# Tuning a minibinder against a DUF2513 protein

The target is a DUF2513 domain-containing protein from Eubacteriales, and the sequence here may be just one domain of it.

Target sequence: MENNSLKNNELISGISILAVLKYAYTMEISKCLLIEPLLSYTRVLQVLKRTNSNIKSIENLIIKESIVFANFSSRYQDKLLLSVNSIILFEKLGLIKINDGKVQFTGEKFNFSNPTLGGKAKDRIAAAKRLADILMKGDASELYLSLRVEI

The starting binder is a helical, 68-residue miniprotein: MDEELYEKMTPEQKEDLKKRLGILIELVKNGQDEEAIEAAKQIVKDYYKAVGADDDDDIDDFLERFLN

Co-folded model of the target and the binder:
């Protein structure tokens, strides 16, 4: 039997982006490209999914998990293809749309509570509200500077 | 990066992909959002073509599993 789940990572990443957009509704593509690399750190995911977390900004998050963020630019670059694949896939699915340089939640039905979602997807969904709040507060250019994303 | 699909690419294709991702990062950092979106779309199109992946089957399976 051949394993044919070629896009499982794109689906989990796309669910992460969709869950963030459920709260933010619209977001520049530059901010959407931060979601997967941030949530791919287990420590960041754990901090953001806790209901009593007191993280209110990207700077708070970086300070709290400073060792993790030492290599963020490399993580961002490593995850960039996955992020763009996920955005385009979810646009084809009709779950997001791209207008005027921004990525927008369409409101098309997606069951975030579906019991067949794996634990990885559920963790990403649980972190989405706090991450959306963090990303909405900063300008994209300032977020990229704080995260030290390099070429 | 998905290592299984990436490993289907030739060294020349891998190098071209890295260059185009770098250009995407520049567009994003410059706030050139429309250009960044267009670059991202072309990267995705060429990546799936290079690795021989057909995205229709995975999309149909996703729709059946998660949108009902």
């Amino acid at each position: 039997m051949e394993n044919n789940s070629l896009k499982n990572n794109e689906l989990i990443s796309g669910i992460s982006i969709l869950a963030v957009l459920k709260y933010a509704y619209t977001m520049e593509i530059s901010k959407c490209l931060l979601i997967e690399p941030l949530l791919s750190y287990t420590r960041v995911l754990q901090v953001l999914k806790r209901t009593n977390s007191n993280i209110k900004s990207i700077e708070n998050l970086i300070i709290k998990e400073s060792i993790v963020f030492a290599n963020f630019s490399s993580r961002y670059q490593d995850k960039l293809l996955l992020s763009v694949n996920s955005i385009i896939l979810f646009e084809k699915l009709g779950l997001i749309k791209i207008n005027d340089g921004k990525v927008q939640f369409t409101g098309e039905k997606f069951n975030f509570s579906n019991p067949t979602l794996g634990g990885k997807a559920k963790d990403r969904i649980a972190a989405a509200k706090r991450l959306a709040d963090i990303l909405m507060k900063g300008d994209a250019s300032e977020l990229y500077l704080s995260l030290r994303v390099e070429i | 990066m998905d290592e299984e699909l990436y490993e289907k690419m030739t060294p020349e294709q891998k190098e071209d992909l890295k260059k185009r991702l770098g250009i995407l990062i520049e567009l994003v950092k410059n706030g050139q959002d429309e250009e960044a979106i267009e670059a991202a779309k072309q990267i995705v199109k060429d990546y799936y073509k290079a690795v021989g992946a057909d995205d229709d089957d995975d999309i149909d399976d996703f729709l059946e599993r998660f949108l009902n």

The target's site is largely helical, with nonpolar residues such as L80, L81, I88 and L93 alongside polar N85, K7 and K92. Strands and loops add I98, F110 and I151.

All structures and binding effects here are evaluated by computer, not measured. Each mutant is built from and compared with the working design, the best binder so far.

## E26L

Problem: Does E26L weaken the binder's predicted hold on the target?

Solution: No, the predicted hold becomes much firmer. In binder helix 2, glutamate and leucine both touch target I151, but leucine probably suits this nonpolar neighbor better than a charge does. Binder D33 and E34 also gain contacts with target I29 and D100, respectively. This mutant becomes the working design.

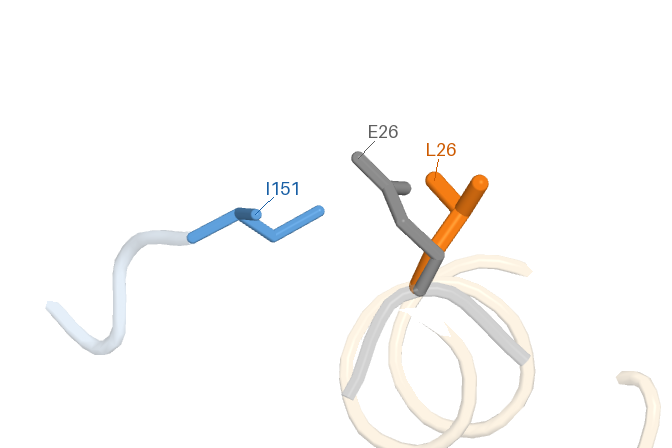
E26L beside target I151, with the old side chain gray, the new one orange and target residues blue. Dashes in these pictures mark polar contacts in a single prediction; the text follows the consensus of the predictions, so the two can differ.

## L5D and D33E

Problem: Do L5D and D33E make the binder stick better in the model?

Solution: No, predicted binding is worse. In helix 1, aspartate loses leucine's contact with target L6. In helix 3, the longer E33 hydrogen-bonds to target S30 and the backbone of I29 and S30. The lost nonpolar contact may outweigh those bonds, but neither mutation is tested alone. Both are dropped.

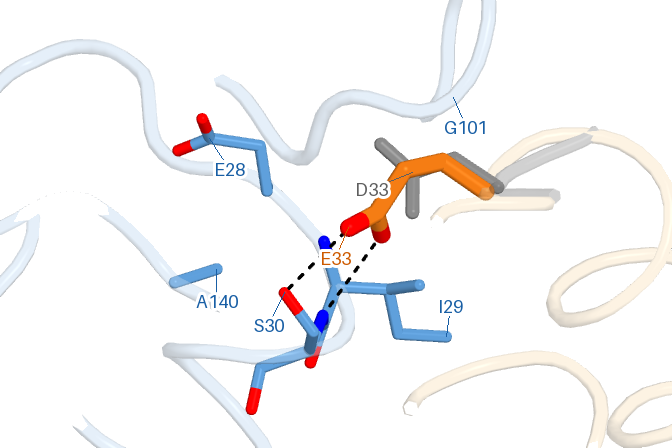
D33E among target E28, I29, S30 and G101.

## F66L

Problem: Determine whether predicted binding rises after F66L.

Solution: No, it stays about flat. In helix 4, leucine keeps phenylalanine's contact with target L117, adds F110 and makes a backbone hydrogen bond to N114. Other contacts fade, including binder F62 with target L95, perhaps cancelling the gains. F66 stays.

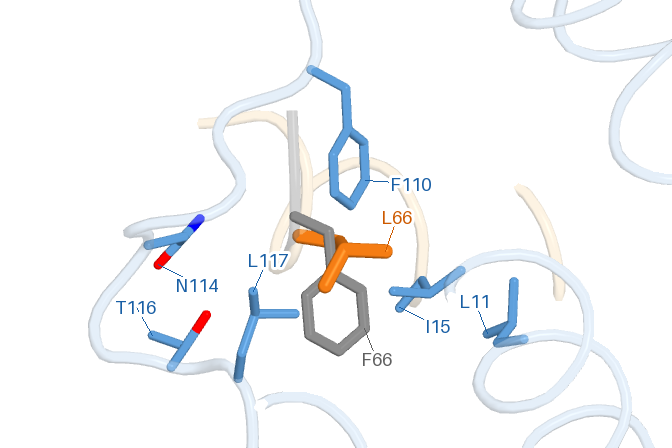
F66L near target F110, N114 and L117.

## V44S

Problem: Does V44S reduce the modelled hold?

Solution: No, the modelled hold becomes firmer. Valine in helix 3 lies against target V84, N85 and I88. Serine gives up V84, keeps I88 and hydrogen-bonds to N85. A polar side chain plausibly makes a better neighbor for that asparagine's amide. V44S joins the working design.

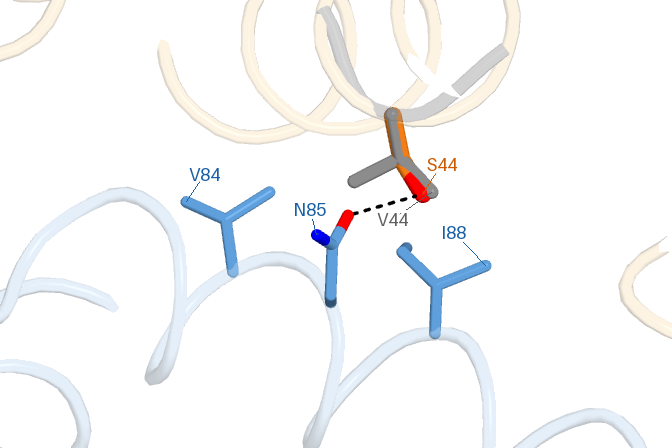
V44S facing target V84, N85 and I88.

## I25W and I59F

Problem: Are I25W and I59F predicted to improve binding?

Solution: No, they make predicted binding far worse. In helix 2, tryptophan loses target L80 and reaches V149 and E150. In helix 4, phenylalanine trades target K92 and L93 for K7 and L89, while binder F62 loses target L93 and F110. Either bulky ring could be disturbing the fit, so both are left behind.

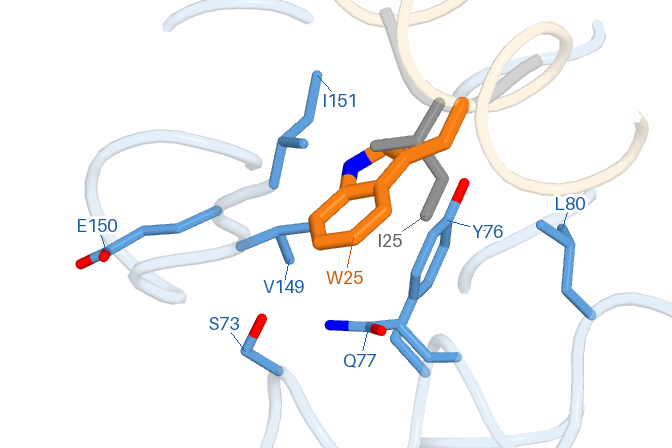
I25W near target Y76, Q77, L80, V149, E150 and I151.

## I37M

Problem: Determine whether computed binding rises after I37M.

Solution: No, it falls. Methionine in helix 3 meets the same target residues as isoleucine: I29, I98 and G101. Binder L21 loses target L81, but D33 gains a hydrogen bond to target S30, so the contacts give no clear explanation. I37 stays.

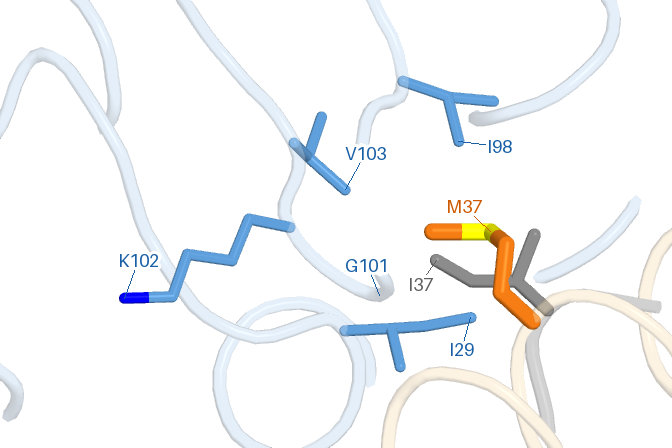
I37M beside target I29, I98 and G101.

## S44Q

Problem: Does S44Q loosen the predicted hold?

Solution: No, it is essentially unaffected. Glutamine touches target N85 and I88 without serine's hydrogen bond. This suggests that polarity matters more here than that particular bond or a small size. The working design keeps S44.

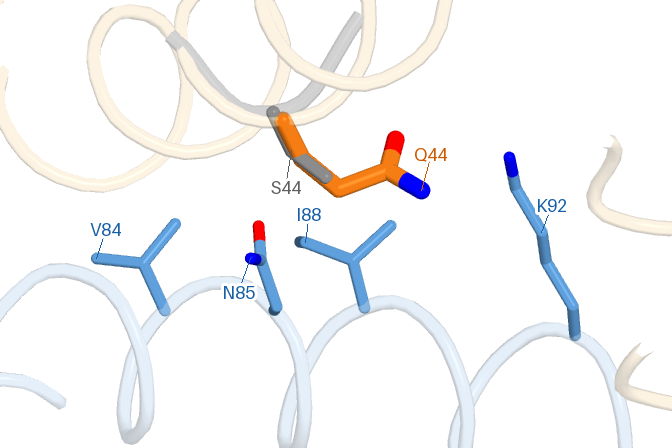
S44Q facing target N85 and I88.

## I59L

Problem: Does I59L make the binder stick better in the model?

Solution: No, modelled binding stays roughly where it was. Leucine, like isoleucine, rests against target K92 and L93, although binder F62 loses target F110. These equally sized aliphatic side chains seem interchangeable here. I59 stays.

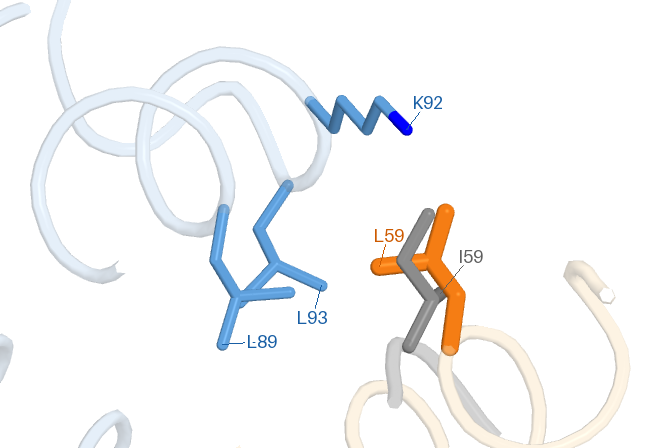
I59L beside target L89, K92 and L93.

## I25A and D55I

Problem: Determine whether predicted binding rises after I25A and D55I.

Solution: Yes, it rises. Alanine keeps target I151 but lets go of Y76, Q77 and L80. In helix 4, I55 gives up aspartate's salt bridge to target K92, still touches that lysine and adds L89. Binder D61 gains a salt bridge to target K7. Covering L89 with a nonpolar side chain may help, though the mutations' shares cannot be separated. Both enter the working design.

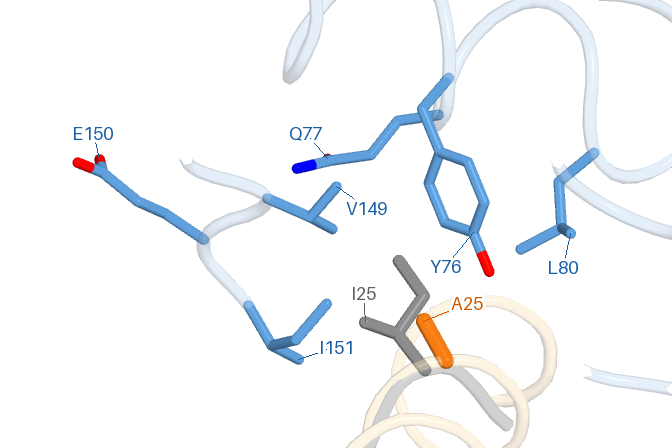
I25A near target Y76, Q77, L80 and I151.

## V28T

Problem: Does V28T reduce the computed hold?

Solution: No, it hardly changes. Threonine in helix 2 resembles valine in shape, keeps target S30 and Y144, and adds a hydrogen bond to Y76. Binder D33 also bonds to target S30, but D58 and D61 lose their salt bridges to target K7, possibly offsetting the gains. V28 stays.

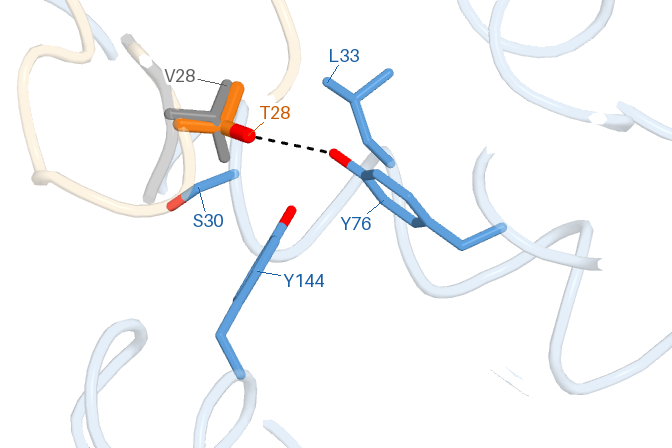
V28T among target S30, Y76 and Y144.

## D2P

Problem: Is D2P expected to improve binding?

Solution: No, expected binding stays about level. Aspartate in the binder's opening loop touches target L6, whereas proline has no lasting partner. The bridge from binder D61 to target K7 also disappears, so neither contact seems essential. D2 stays.

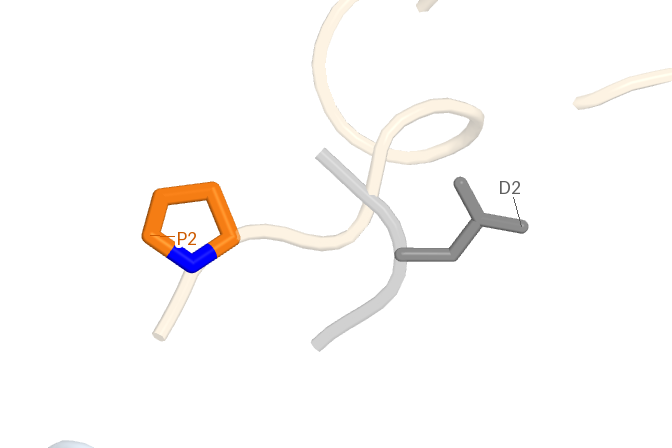
D2P, with the old binder laid onto the new pose and no target residue near enough to draw.

## S44I and Y47H

Problem: Determine whether modelled binding rises after S44I and Y47H.

Solution: No, it falls sharply. The mutant cannot be placed reliably on the target, so its contacts are unknown. In helix 3, the mutations remove the serine bonded to target N85 and the tyrosine resting on target L81. A nonpolar group by N85, a more polar ring by L81, or both could be responsible. Neither is kept.

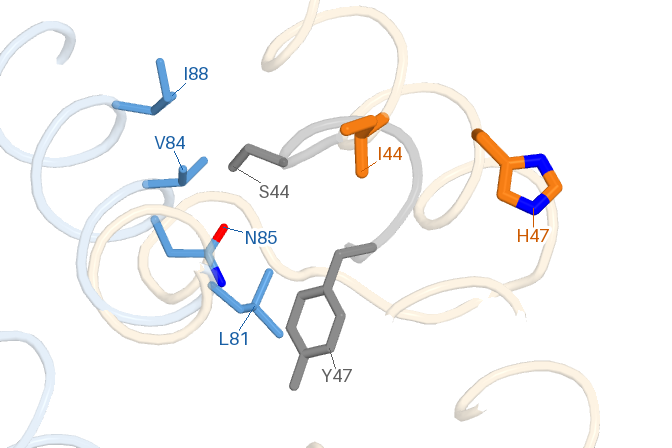
S44I and Y47H laid onto the earlier design's pose, near target L81, V84, N85 and I88.

## L26E and I55D

Problem: Do L26E and I55D weaken the predicted hold?

Solution: Yes, the predicted hold is reduced. Both restore starting residues. D55 loses isoleucine's contacts with target L89 and K92 and only grazes K7. Position 26 merely brushes target I151 with either side chain, so its contacts explain little. The result fits a preference for nonpolar residues at one or both positions. L26 and I55 stay.

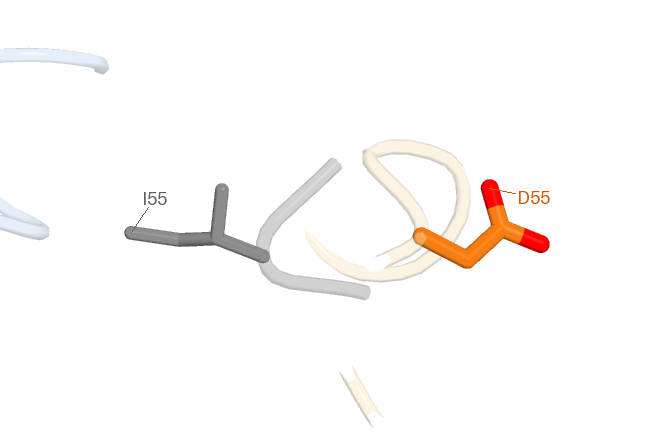
I55D, with the old binder laid onto the new pose and no target residue close enough to show.

## V28I

Problem: Does V28I make the binder stick better in the model?

Solution: No, predicted binding is much the same. The larger isoleucine keeps target S30 and Y144 and adds I29 and L33, while binder D61 loses its bridge to target K7. Valine, threonine and isoleucine all seem to fit here. V28 stays.

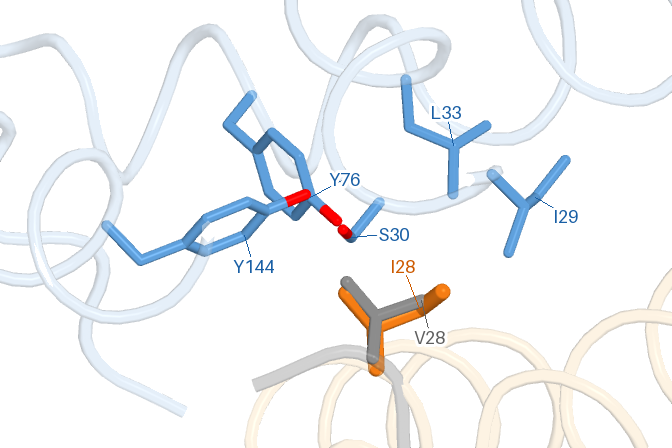
V28I among target I29, S30, L33 and Y144.

## E4A

Problem: Determine whether computed binding rises after E4A.

Solution: No, it stays about flat. Glutamate in helix 1 only skims target N3, and alanine makes no consistent contact, so there is probably little to lose. E4 stays.

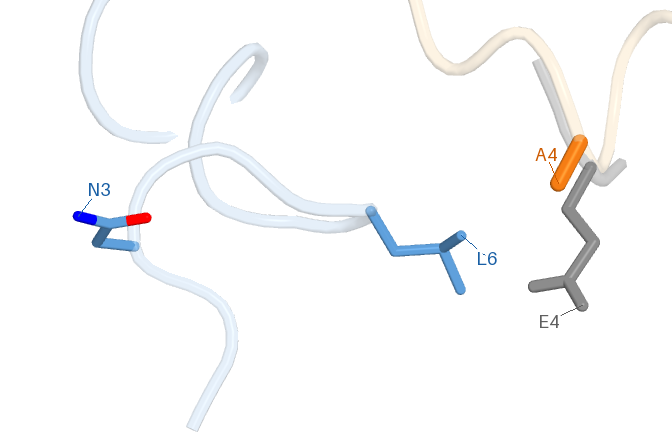
E4A near target N3 and L6.

## I37A

Problem: Does I37A loosen the modelled hold?

Solution: No, it is largely unaffected. Alanine keeps target I29 but loses I98 and G101, while binder D33 gains hydrogen bonds to target S30. Since trimming is tolerated and methionine fares worse, a long side chain may be awkward here. I37 stays.

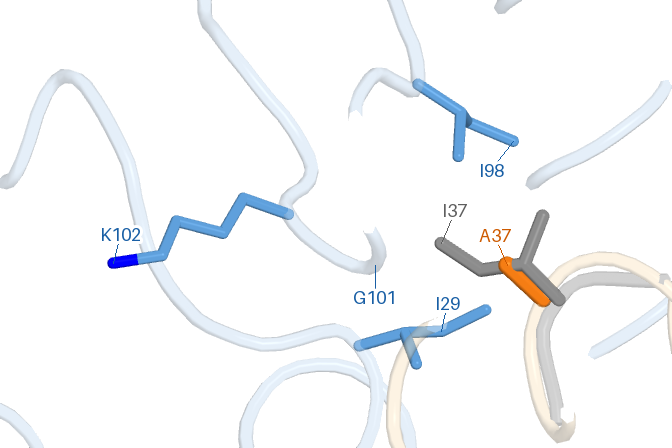
I37A beside target I29, I98 and G101.

## L21V

Problem: Is L21V predicted to improve binding?

Solution: No, it makes predicted binding worse. Leucine in helix 2 spans target L80 and L81, but the shorter valine reaches only L80, and binder L24 loses that residue. Binder Y6 picks up target L81, apparently without making up for the thinner nonpolar packing. L21 stays.

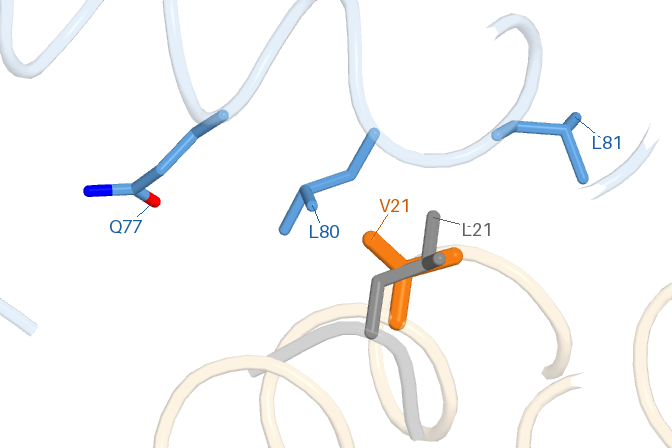
L21V near target Q77, L80 and L81.

## What this target wants from a binder

The best design carries I25A, E26L, V44S and D55I. It has a confidently modelled interface and far better predicted binding than the start.

Final sequence: MDEELYEKMTPEQKEDLKKRLGILALLVKNGQDEEAIEAAKQISKDYYKAVGADIDDDIDDFLERFLN

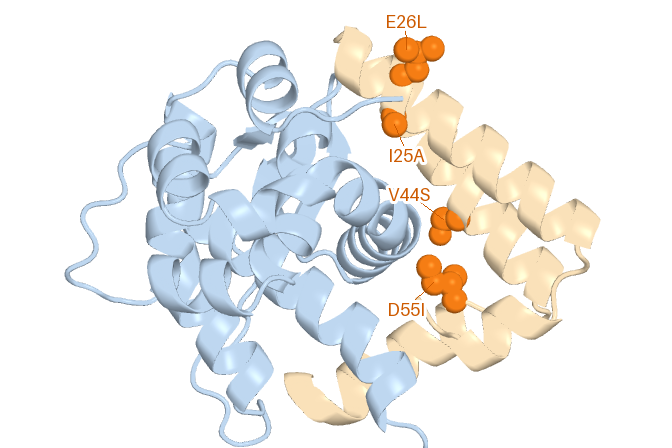
The final complex, with the target pale blue, the binder pale orange and side chains that differ from the start as orange spheres.

The predictions favor a mostly nonpolar interface. Binder L17, L21, L24 and Y47 cover target L80 and L81, with leucine preferred to valine at 21. In helix 4, I55 and an aliphatic residue at 59 meet target L89, K92 and L93, while F62 and F66 lie against the patch around target L11 and F110.

Near target I151, the predictions favor leucine over glutamate at binder position 26, although that contact is marginal in the final design. Alanine at 25 is favored together with I55. Facing target N85, position 44 does best with polar serine or glutamine. Binder positions 2, 4 and 28 tolerate the changes tried, and extra hydrogen bonds or contacts do not reliably improve predicted binding.

The predictions argue against I37M and L21V, and against the pairs L5D with D33E, L26E with I55D, and especially I25W with I59F and S44I with Y47H.